# Editing a nanobody against an LLM class flavin-dependent oxidoreductase

The target is an LLM class flavin-dependent oxidoreductase from Actinomycetes, possibly just one domain of it.

Target sequence: MRPFRFGVALVAPGSRAEWMDKCRKAEDLGYDVVGVVDHLGRVAPVPALLLAAEATERVRLNTYVLNASFHNPVLLARDLAGLDQFTGGRLEVGIGAGYVRAEFEAAGIEWGTPGQRFDRVVRAVTELERAHEPRPPLLLGGRGDRMLTFAAEHADTIAFTGTAPGAAEGRLALAGPAARAPPGGRG

Starting nanobody, numbered sequentially along the chain: QVQLQESGGGLVQAGGSLRLSCAASGRTSGIDYMGWFRQAPGTEREFVAAIWVDDGGAYYADSVKGRFTISIDKAKNTVYLQMNSLKPEDTAVYYCAALELKGFDGADDYWGQGTQVTVSS

The two are predicted to dock like this:
Amino acid sequence: MRPFRFGVALVAPGSRAEWMDKCRKAEDLGYDVVGVVDHLGRVAPVPALLLAAEATERVRLNTYVLNASFHNPVLLARDLAGLDQFTGGRLEVGIGAGYVRAEFEAAGIEWGTPGQRFDRVVRAVTELERAHEPRPPLLLGGRGDRMLTFAAEHADTIAFTGTAPGAAEGRLALAGPAARAPPGGRG
Amino acid sequence: QVQLQESGGGLVQAGGSLRLSCAASGRTSGIDYMGWFRQAPGTEREFVAAIWVDDGGAYYADSVKGRFTISIDKAKNTVYLQMNSLKPEDTAVYYCAALELKGFDGADDYWGQGTQVTVSS
């Protein structure tokens, strides 16, 4: 077993068939994880990962990373529970605070302070833990002492991004449990 | 550094059309997406439209959806804003912006000097 898992963050193209083929190819190339980014102008992680699960058999499926501010935390937890169920437990959940103010403005979502955005991450994780036992493996994105402390206490996986122009797609190196069914974590 | 140069502003009658251009130069390889903001006198600058450089995914402010289209020519590092069905309330200085995302740390932004769009009734 490698000490790291390797993934790819992908953007779903407009066609169902093209997306499913892209996911299948990523699995055939030997990636451990397929991740989908959460940005406006792109297909959202939940619908994209449902189709990815349909196209693939083994690869782990990651919301890489959800912008906590884009979602009501109770409703997000509900959607993630369904996603985990329908992907046969292949879901891994990435959550971050959000960092593109223009997207907040476009969506009519209050930008807030850095502390308020951090608090939205905490609430999203809390509701995920409340809605799902055992919780899907968790990856937290972000910097700052509060986020790093929270991640040390709650996250199962650390991701290292490769260089990727445009930040849309890129290779990922993931450190953490390489478990297939860990007692406390899912990834 | 990244430098942005807007062009295509001007005076147009209500119901008319106008096409803005923004050419990016300098160290453009790190730019993740480009977009347009506008500011009318006495108002805050507001978001208009943005486009991802790599795949052309776009998103718009509600006030311009269906009327404005953003597009990009990656070979020229130039973004366009096609503005149709213009209204007097679209009158503003339009600024091109480019953003370089820095992982989870935020973004560096770059701004043009602005181009005036005036829509007469």

Every structure and every effect on binding described here is computed, and none is measured in an experiment.

## CDR3 beside the target's Y99

Round 1 makes the edit G106S in the binder's CDR3, where the glycine only grazes the target's Y99. The variant outperforms the starting design in silico and becomes the incumbent.

The serine lies loosely against the target's Y99 and R143. Elsewhere, the binder's F47 gains a backbone hydrogen bond to the target's E105 and the binder's D105 settles against the target's G142, while the binder's Y59 stops packing on the target's G41. Since the serine touches so little, the benefit may come from a less floppy loop that seats its neighbors better.

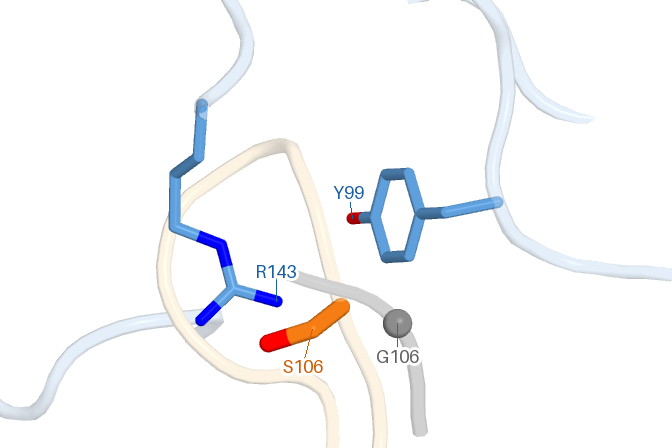
G106S near the target's Y99 and R143, with the old side chain in gray, the new one in orange and target residues in blue. These views use one predicted model apiece and draw its polar contacts as dashes; some don't hold up in repeat predictions, and the text doesn't count them.

Round 2 tries A107T at the next CDR3 position, where the alanine rests on the target's Y99. Computed binding goes up, and the edit is kept.

The threonine has the same partner. Its larger, branched side chain probably covers more of the tyrosine ring than a lone methyl group can.

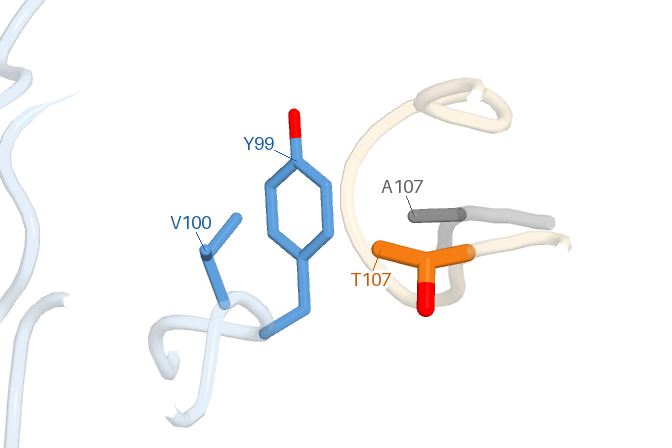
A107T with the target's Y99 and V100.

## CDR1 and CDR2 around the target's H39 to R42

Round 3 combines D32Y, W52D and D55T. In CDR1, D32 just brushes the target's A167 and A168. In CDR2, W52 packs against the target's H39, G41 and R42 and hydrogen-bonds to the backbone of L40, while D55 forms a salt bridge with R42. The variant ranks far worse and is dropped.

No reliable pose emerges, so there are no new contacts to read. Losing both a broad aromatic surface and a charge pair on the same target loop is a plausible cause, but the edit at 32 could also be responsible.

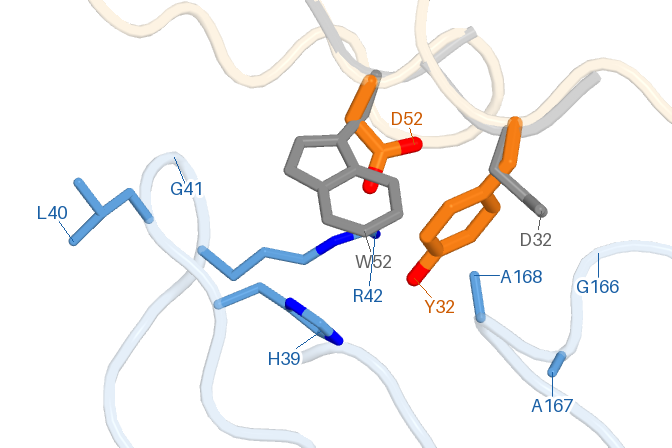
W52D and D32Y overlaid on the incumbent's pose, with the target's H39 to R42 and G166 to A168.

Round 4 brings together D32H, Y59R and K102Y. The binder's D32 sits at the fringe of the target's A167 and A168, and its K102, in CDR3, at the fringe of the target's Y99. Y59, in CDR2, packs on the target's L40, E103 and A106. This combination underperforms the incumbent in silico by a wide margin.

The complex cannot be modelled with confidence. Arginine might in principle pair with the target's E103, but it is a poor substitute for a ring lying on leucine and alanine. With three edits at once, that explanation is tentative.

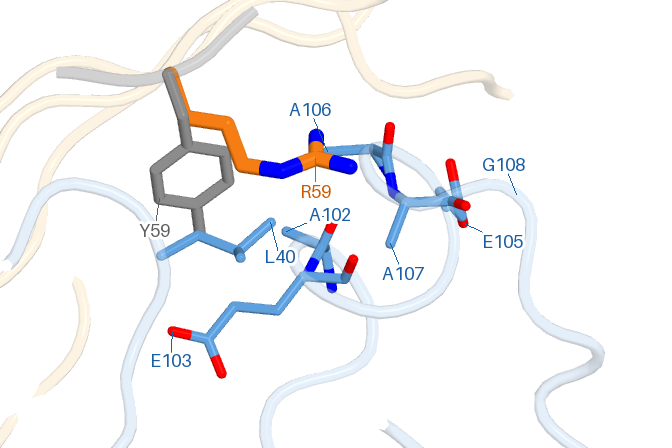
Y59R overlaid on the incumbent's pose, near the target's L40, A102, E103 and A106.

## Nonpolar side chains in CDR3

Round 5 tests F104V. The binder's phenylalanine packs against the target's Y64, V65 and G141. Computed binding is essentially unchanged, and the incumbent stays.

The valine keeps those partners and adds the target's A159, while the binder's W52 picks up the target's A167. This nonpolar patch apparently does not require an aromatic ring.

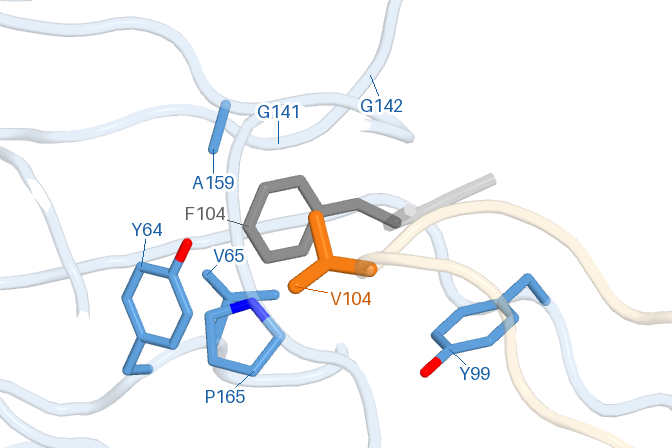
F104V among the target's Y64, V65, G141 and A159.

In round 6 the edit is L99I, at a CDR3 leucine that makes only glancing contact with the target's V100. The modelled interaction gets stronger, so I99 joins S106 and T107 in the incumbent.

The contacts do not explain the gain: the isoleucine has no consistent target partner, and the binder's W52 stops packing on the target's G41. Branching close to the backbone may help to shape the base of CDR3.

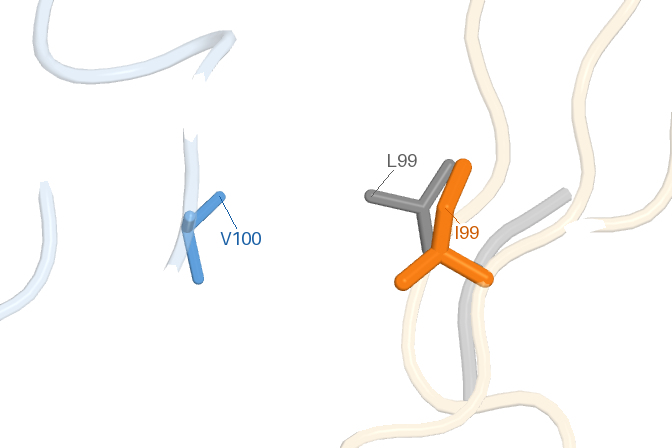
L99I beside the target's V100.

## The rim of CDR2 and CDR1

Round 7 introduces G57D in CDR2, where the glycine skims the target's G41. Computed binding goes down sharply, and the glycine is retained.

The aspartate does form a salt bridge with the target's R42, and the binder's R45 forms another with the target's E105. The binder's Y59 and T107 also gain packing on the target's G41 and V100, respectively. However, the binder's F47 and Y59 both lose the target's A102, and F47 loses its backbone hydrogen bond to E105. A side chain at 57 seems to shift the binder on the target helix, at a cost the new charge pairs do not repay.

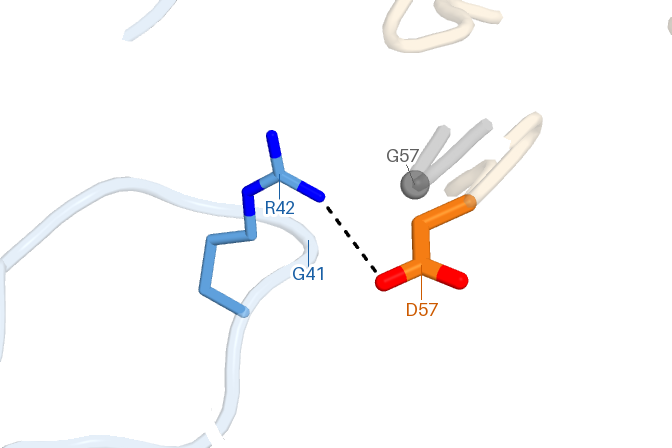
G57D with the target's G41 and R42.

Round 8 changes CDR1 alone, with D32L. The aspartate has only a faint contact with the target's A167. The variant ranks far worse than the incumbent and is set aside.

It yields no trustworthy pose, a result that so faint a contact cannot account for. The aspartate may matter through its charge or by supporting the shape of CDR1. The result also means that the edits at 32 could have been enough to spoil rounds 3 and 4.

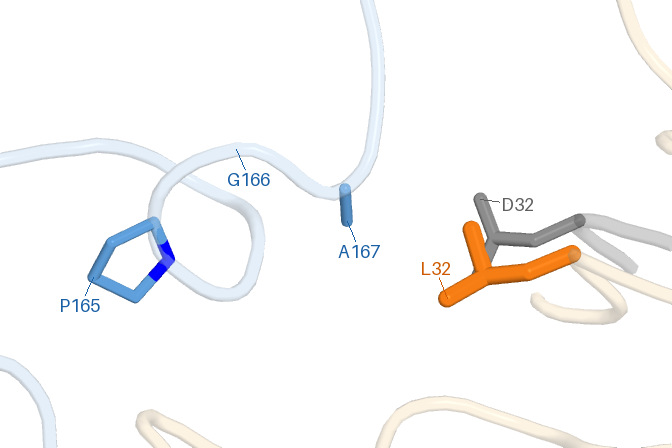
D32L near the target's P165, G166 and A167.

Round 9 makes the single edit Y59E. The binder's tyrosine spans the target's L40 and the helix residues A102, E103 and A106. The modelled interaction gets much weaker, and the tyrosine stays.

No dependable placement is found for this variant. Glutamate removes the ring from a largely nonpolar surface and would put a negative charge near the target's E103. Together with the arginine variant, this suggests that the site suits a broad, uncharged side chain.

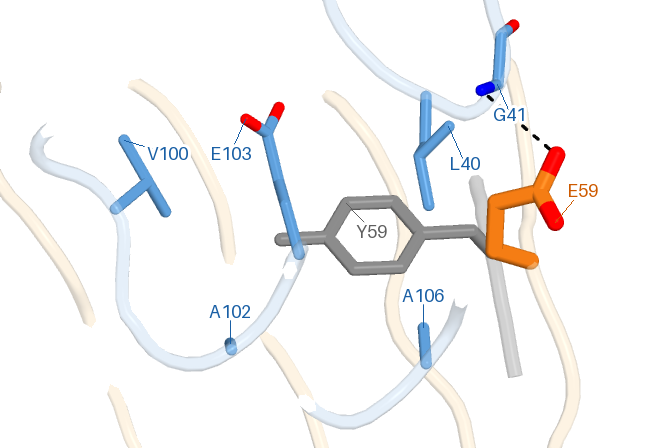
Y59E with the target's L40, A102, E103 and A106.

## The target's glycine-containing loops

Round 10 tries D105Y in CDR3. In the incumbent, this aspartate packs on the target's G142 and R143 and hydrogen-bonds to the backbone of R143 and G144. The variant underperforms in silico and is not kept.

The tyrosine still lies against G142 and R143, but the hydrogen bonds are gone, and the binder's L101 loses the target's V100 and A167. A short carboxylate is well suited to accepting hydrogen bonds from backbone NH groups, and a bulky ring probably cannot take over that job.

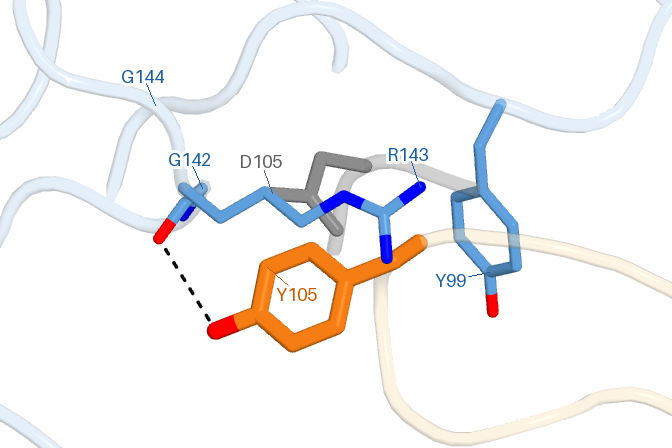
D105Y against the target's G142, R143 and G144.

Round 11 returns to CDR1 with D32Q, replacing the aspartate that lightly touches the target's A167. Computed binding goes down steeply, leaving the incumbent in place.

The glutamine packs on the target's G166, and the binder's W52 regains the target's G41. Meanwhile, the binder's Y59 loses the target's A102, and its L101 loses the target's V100 and A167. Polarity alone does not appear to be enough at 32. Every replacement tried is larger and lacks the negative charge, so either property could matter.

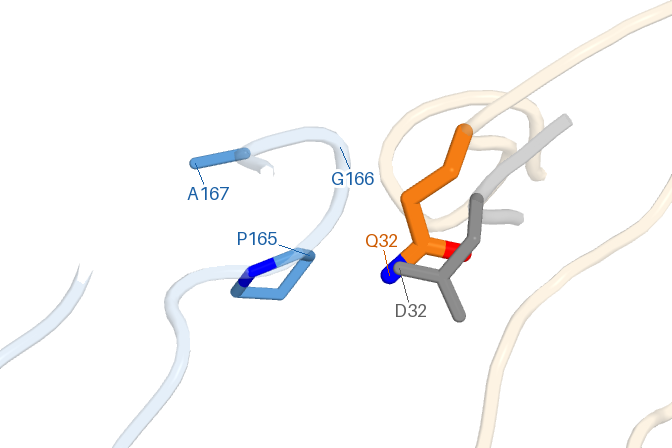
D32Q next to the target's P165, G166 and A167.

Round 12 combines G30V, G57H and D105E. The binder's G30, in CDR1, has no regular target contact, and its G57 grazes the target's G41. Its D105 packs on the target's G142 and R143 and bonds to the backbone of R143 and G144. The variant ranks far worse, and none of the edits is carried forward.

V30 stays clear of the target, and H57 only grazes G41. The longer glutamate at 105 forms a salt bridge with R143 but gives up G142 and the backbone bonds. The binder's Y59, F104 and T107 gain packing on the target's G41, Y99 and V100, respectively. As with G57D, the binder's F47 and Y59 lose the target's A102, and F47's bond to the target's E105 disappears. That repeated pattern casts suspicion on position 57, though the other edits may contribute.

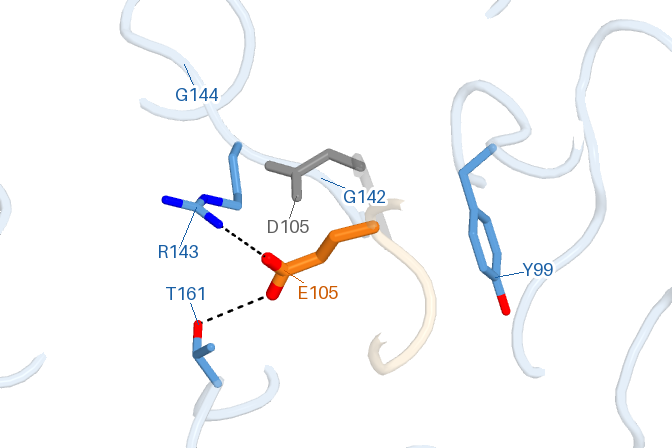
D105E with the target's G142, R143 and G144.

## The acidic pair in CDR2 and the CDR3 loop

Round 13 applies D54L, D55F and K102W. Both binder aspartates form salt bridges with the target's R42, while the lysine hardly reaches the target's Y99. The modelled interaction gets far weaker, and the incumbent holds.

The variant has no convincing pose. Replacing both acids with nonpolar groups would leave R42 without its charge partners, which is a likely cause. The bulky tryptophan cannot be ruled out, because position 102 is never changed alone.

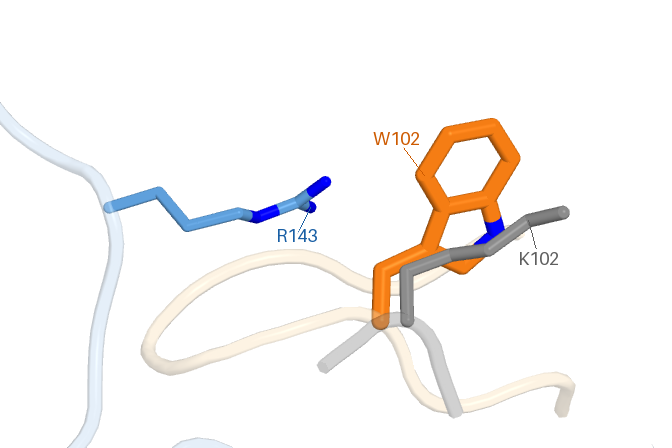
K102W overlaid on the incumbent's pose, with the target's R143.

Round 14 tests S106K, at the CDR3 serine that sits loosely by the target's Y99. The two designs rank about level, so the serine remains.

The lysine makes the same marginal contact. Its long, charged side chain probably points into solvent, consistent with a position that acts mainly through the loop's backbone.

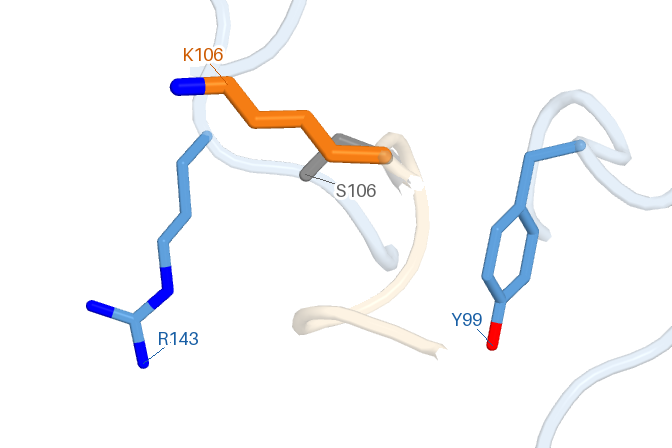
S106K near the target's Y99 and R143.

Round 15 makes the edit F104I, where the binder's ring lies on the target's Y64, V65 and G141. Computed binding goes down, and the edit is discarded.

The isoleucine keeps the same partners. The binder's W52 gains the target's G41, while its L101 loses the target's V100. These changes give no clear explanation. Valine is also branched next to the backbone and is tolerated in round 5, before L99I, so details of shape or loop context may be decisive.

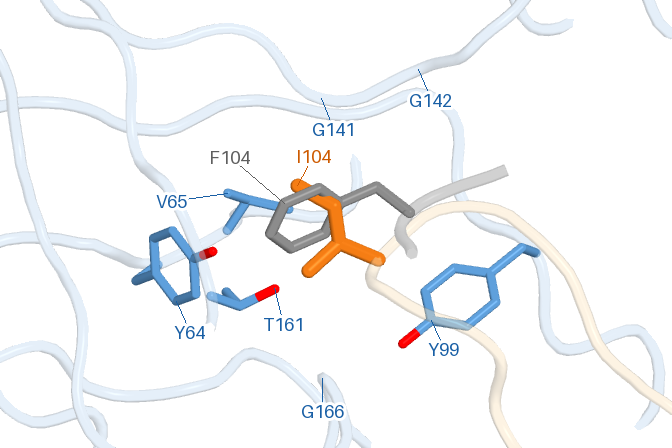
F104I among the target's Y64, V65 and G141.

## Packing across the CDRs

Round 16 combines Y33A, A58V and F104L. In CDR1, Y33 packs on the target's V100. In CDR2, A58 brushes the target's G41, and in CDR3, F104 rests on the target's Y64, V65 and G141. The variant outperforms the incumbent in silico and replaces it, carrying all three edits forward.

A33 has no lasting target contact, V58 still only brushes G41, and L104 keeps the ring's partners. The binder's I99 now packs on the target's V100, and its D55 packs on the target's V11 and R42. In exchange, the binder's F37 loses the target's A102, its L101 loses V100, and its D54 gives up the salt bridge to R42. Trimming the tyrosine may let I99 approach V100, and leucine may fit its patch well, but no single edit can be credited.

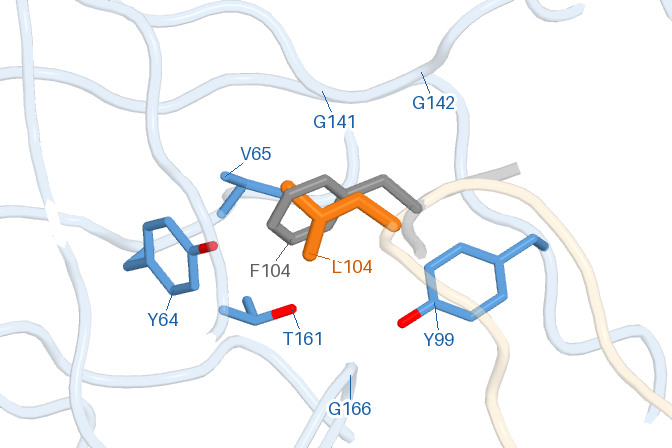
F104L with the target's Y64, V65 and G141.

Round 17 tries S106P, replacing the binder serine at the edge of the target's Y99. The variant ranks far worse and is rejected.

The proline lightly touches the target's Y99 and R117. The binder's L104 trades the target's Y64 for Y99, its I99 loses the target's V100, and its D55 no longer packs on R42. Serine and lysine are both accommodated here, so proline's constrained backbone and missing NH probably distort CDR3.

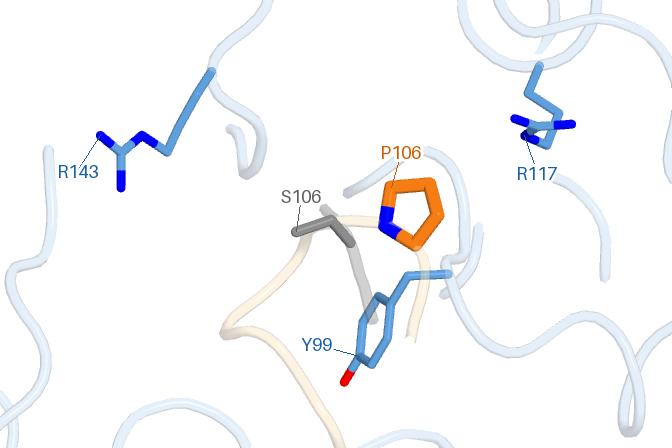
S106P near the target's Y99, R117 and R143.

Round 18 makes the edit T107V, where the binder's threonine packs on the target's Y99. The modelled interaction is about as strong as before, and the threonine stays.

Valine packs on the same ring. It has nearly the shape of threonine without the hydroxyl, so the advantage over alanine in round 2 likely comes from branched bulk.

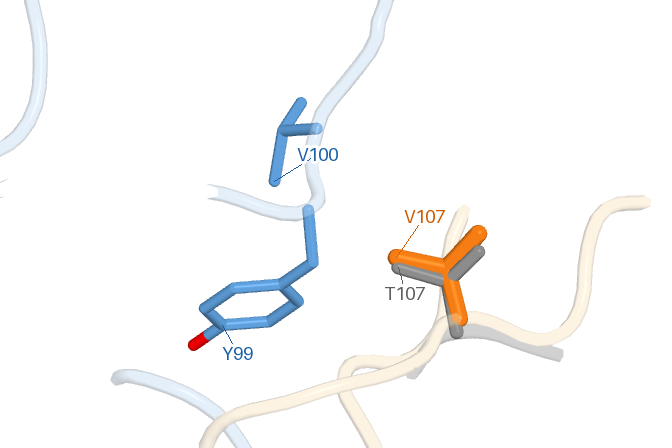
T107V with the target's Y99 and V100.

## What the target favors

The best design is the incumbent from round 16, carrying Y33A, A58V, L99I, F104L, G106S and A107T. It ranks far better than the starting nanobody, and its interface is predicted with confidence.

Final sequence: QVQLQESGGGLVQAGGSLRLSCAASGRTSGIDAMGWFRQAPGTEREFVAAIWVDDGGVYYADSVKGRFTISIDKAKNTVYLQMNSLKPEDTAVYYCAAIELKGLDSTDDYWGQGTQVTVSS

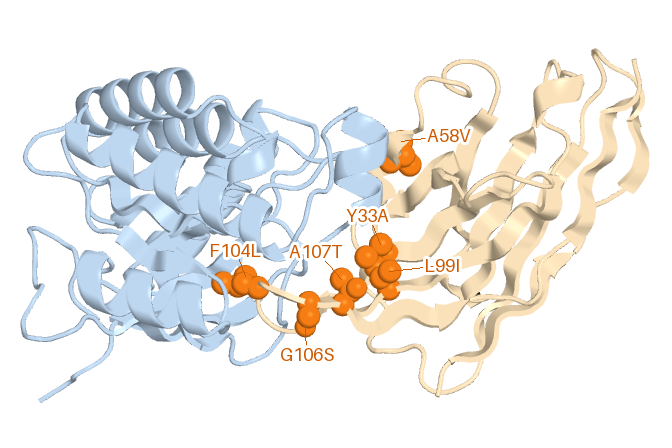
The whole final complex, with the target in pale blue, the binder in pale orange and the side chains that differ from the start as orange spheres.

On the CDR2 side, the predictions favor aromatic rings and an acid. The binder's W52 covers the target's H39, R42 and A167 and bonds to the L40 backbone, while the binder's D55 pairs with R42, although neither is tested alone. The binder's Y59 bridges the target's L40 and the helix at A102, E103 and A106. Framework F47 packs on the same helix and makes a backbone hydrogen bond to the target's E105.

In CDR3, they favor nonpolar packing around a short acid. The binder's I99 meets the target's V100, and its L101 meets the target's Y99, G166 and A167. Position 104 takes a hydrophobic side chain against the target's Y64, V65 and G141, with leucine in the best design and isoleucine less suitable than phenylalanine. Position 105 favors aspartate, which reaches the backbone of the target's R143. Serine or lysine serves at 106, and a small branched residue at 107 covers the target's Y99.

The predictions argue against replacing the binder's D32 or G57, however little they touch, and against a charge at 59, a ring at 105, proline at 106 or stripping the acids that face the target's R42. They give no reason to pursue a new salt bridge at the expense of packing on the target helix.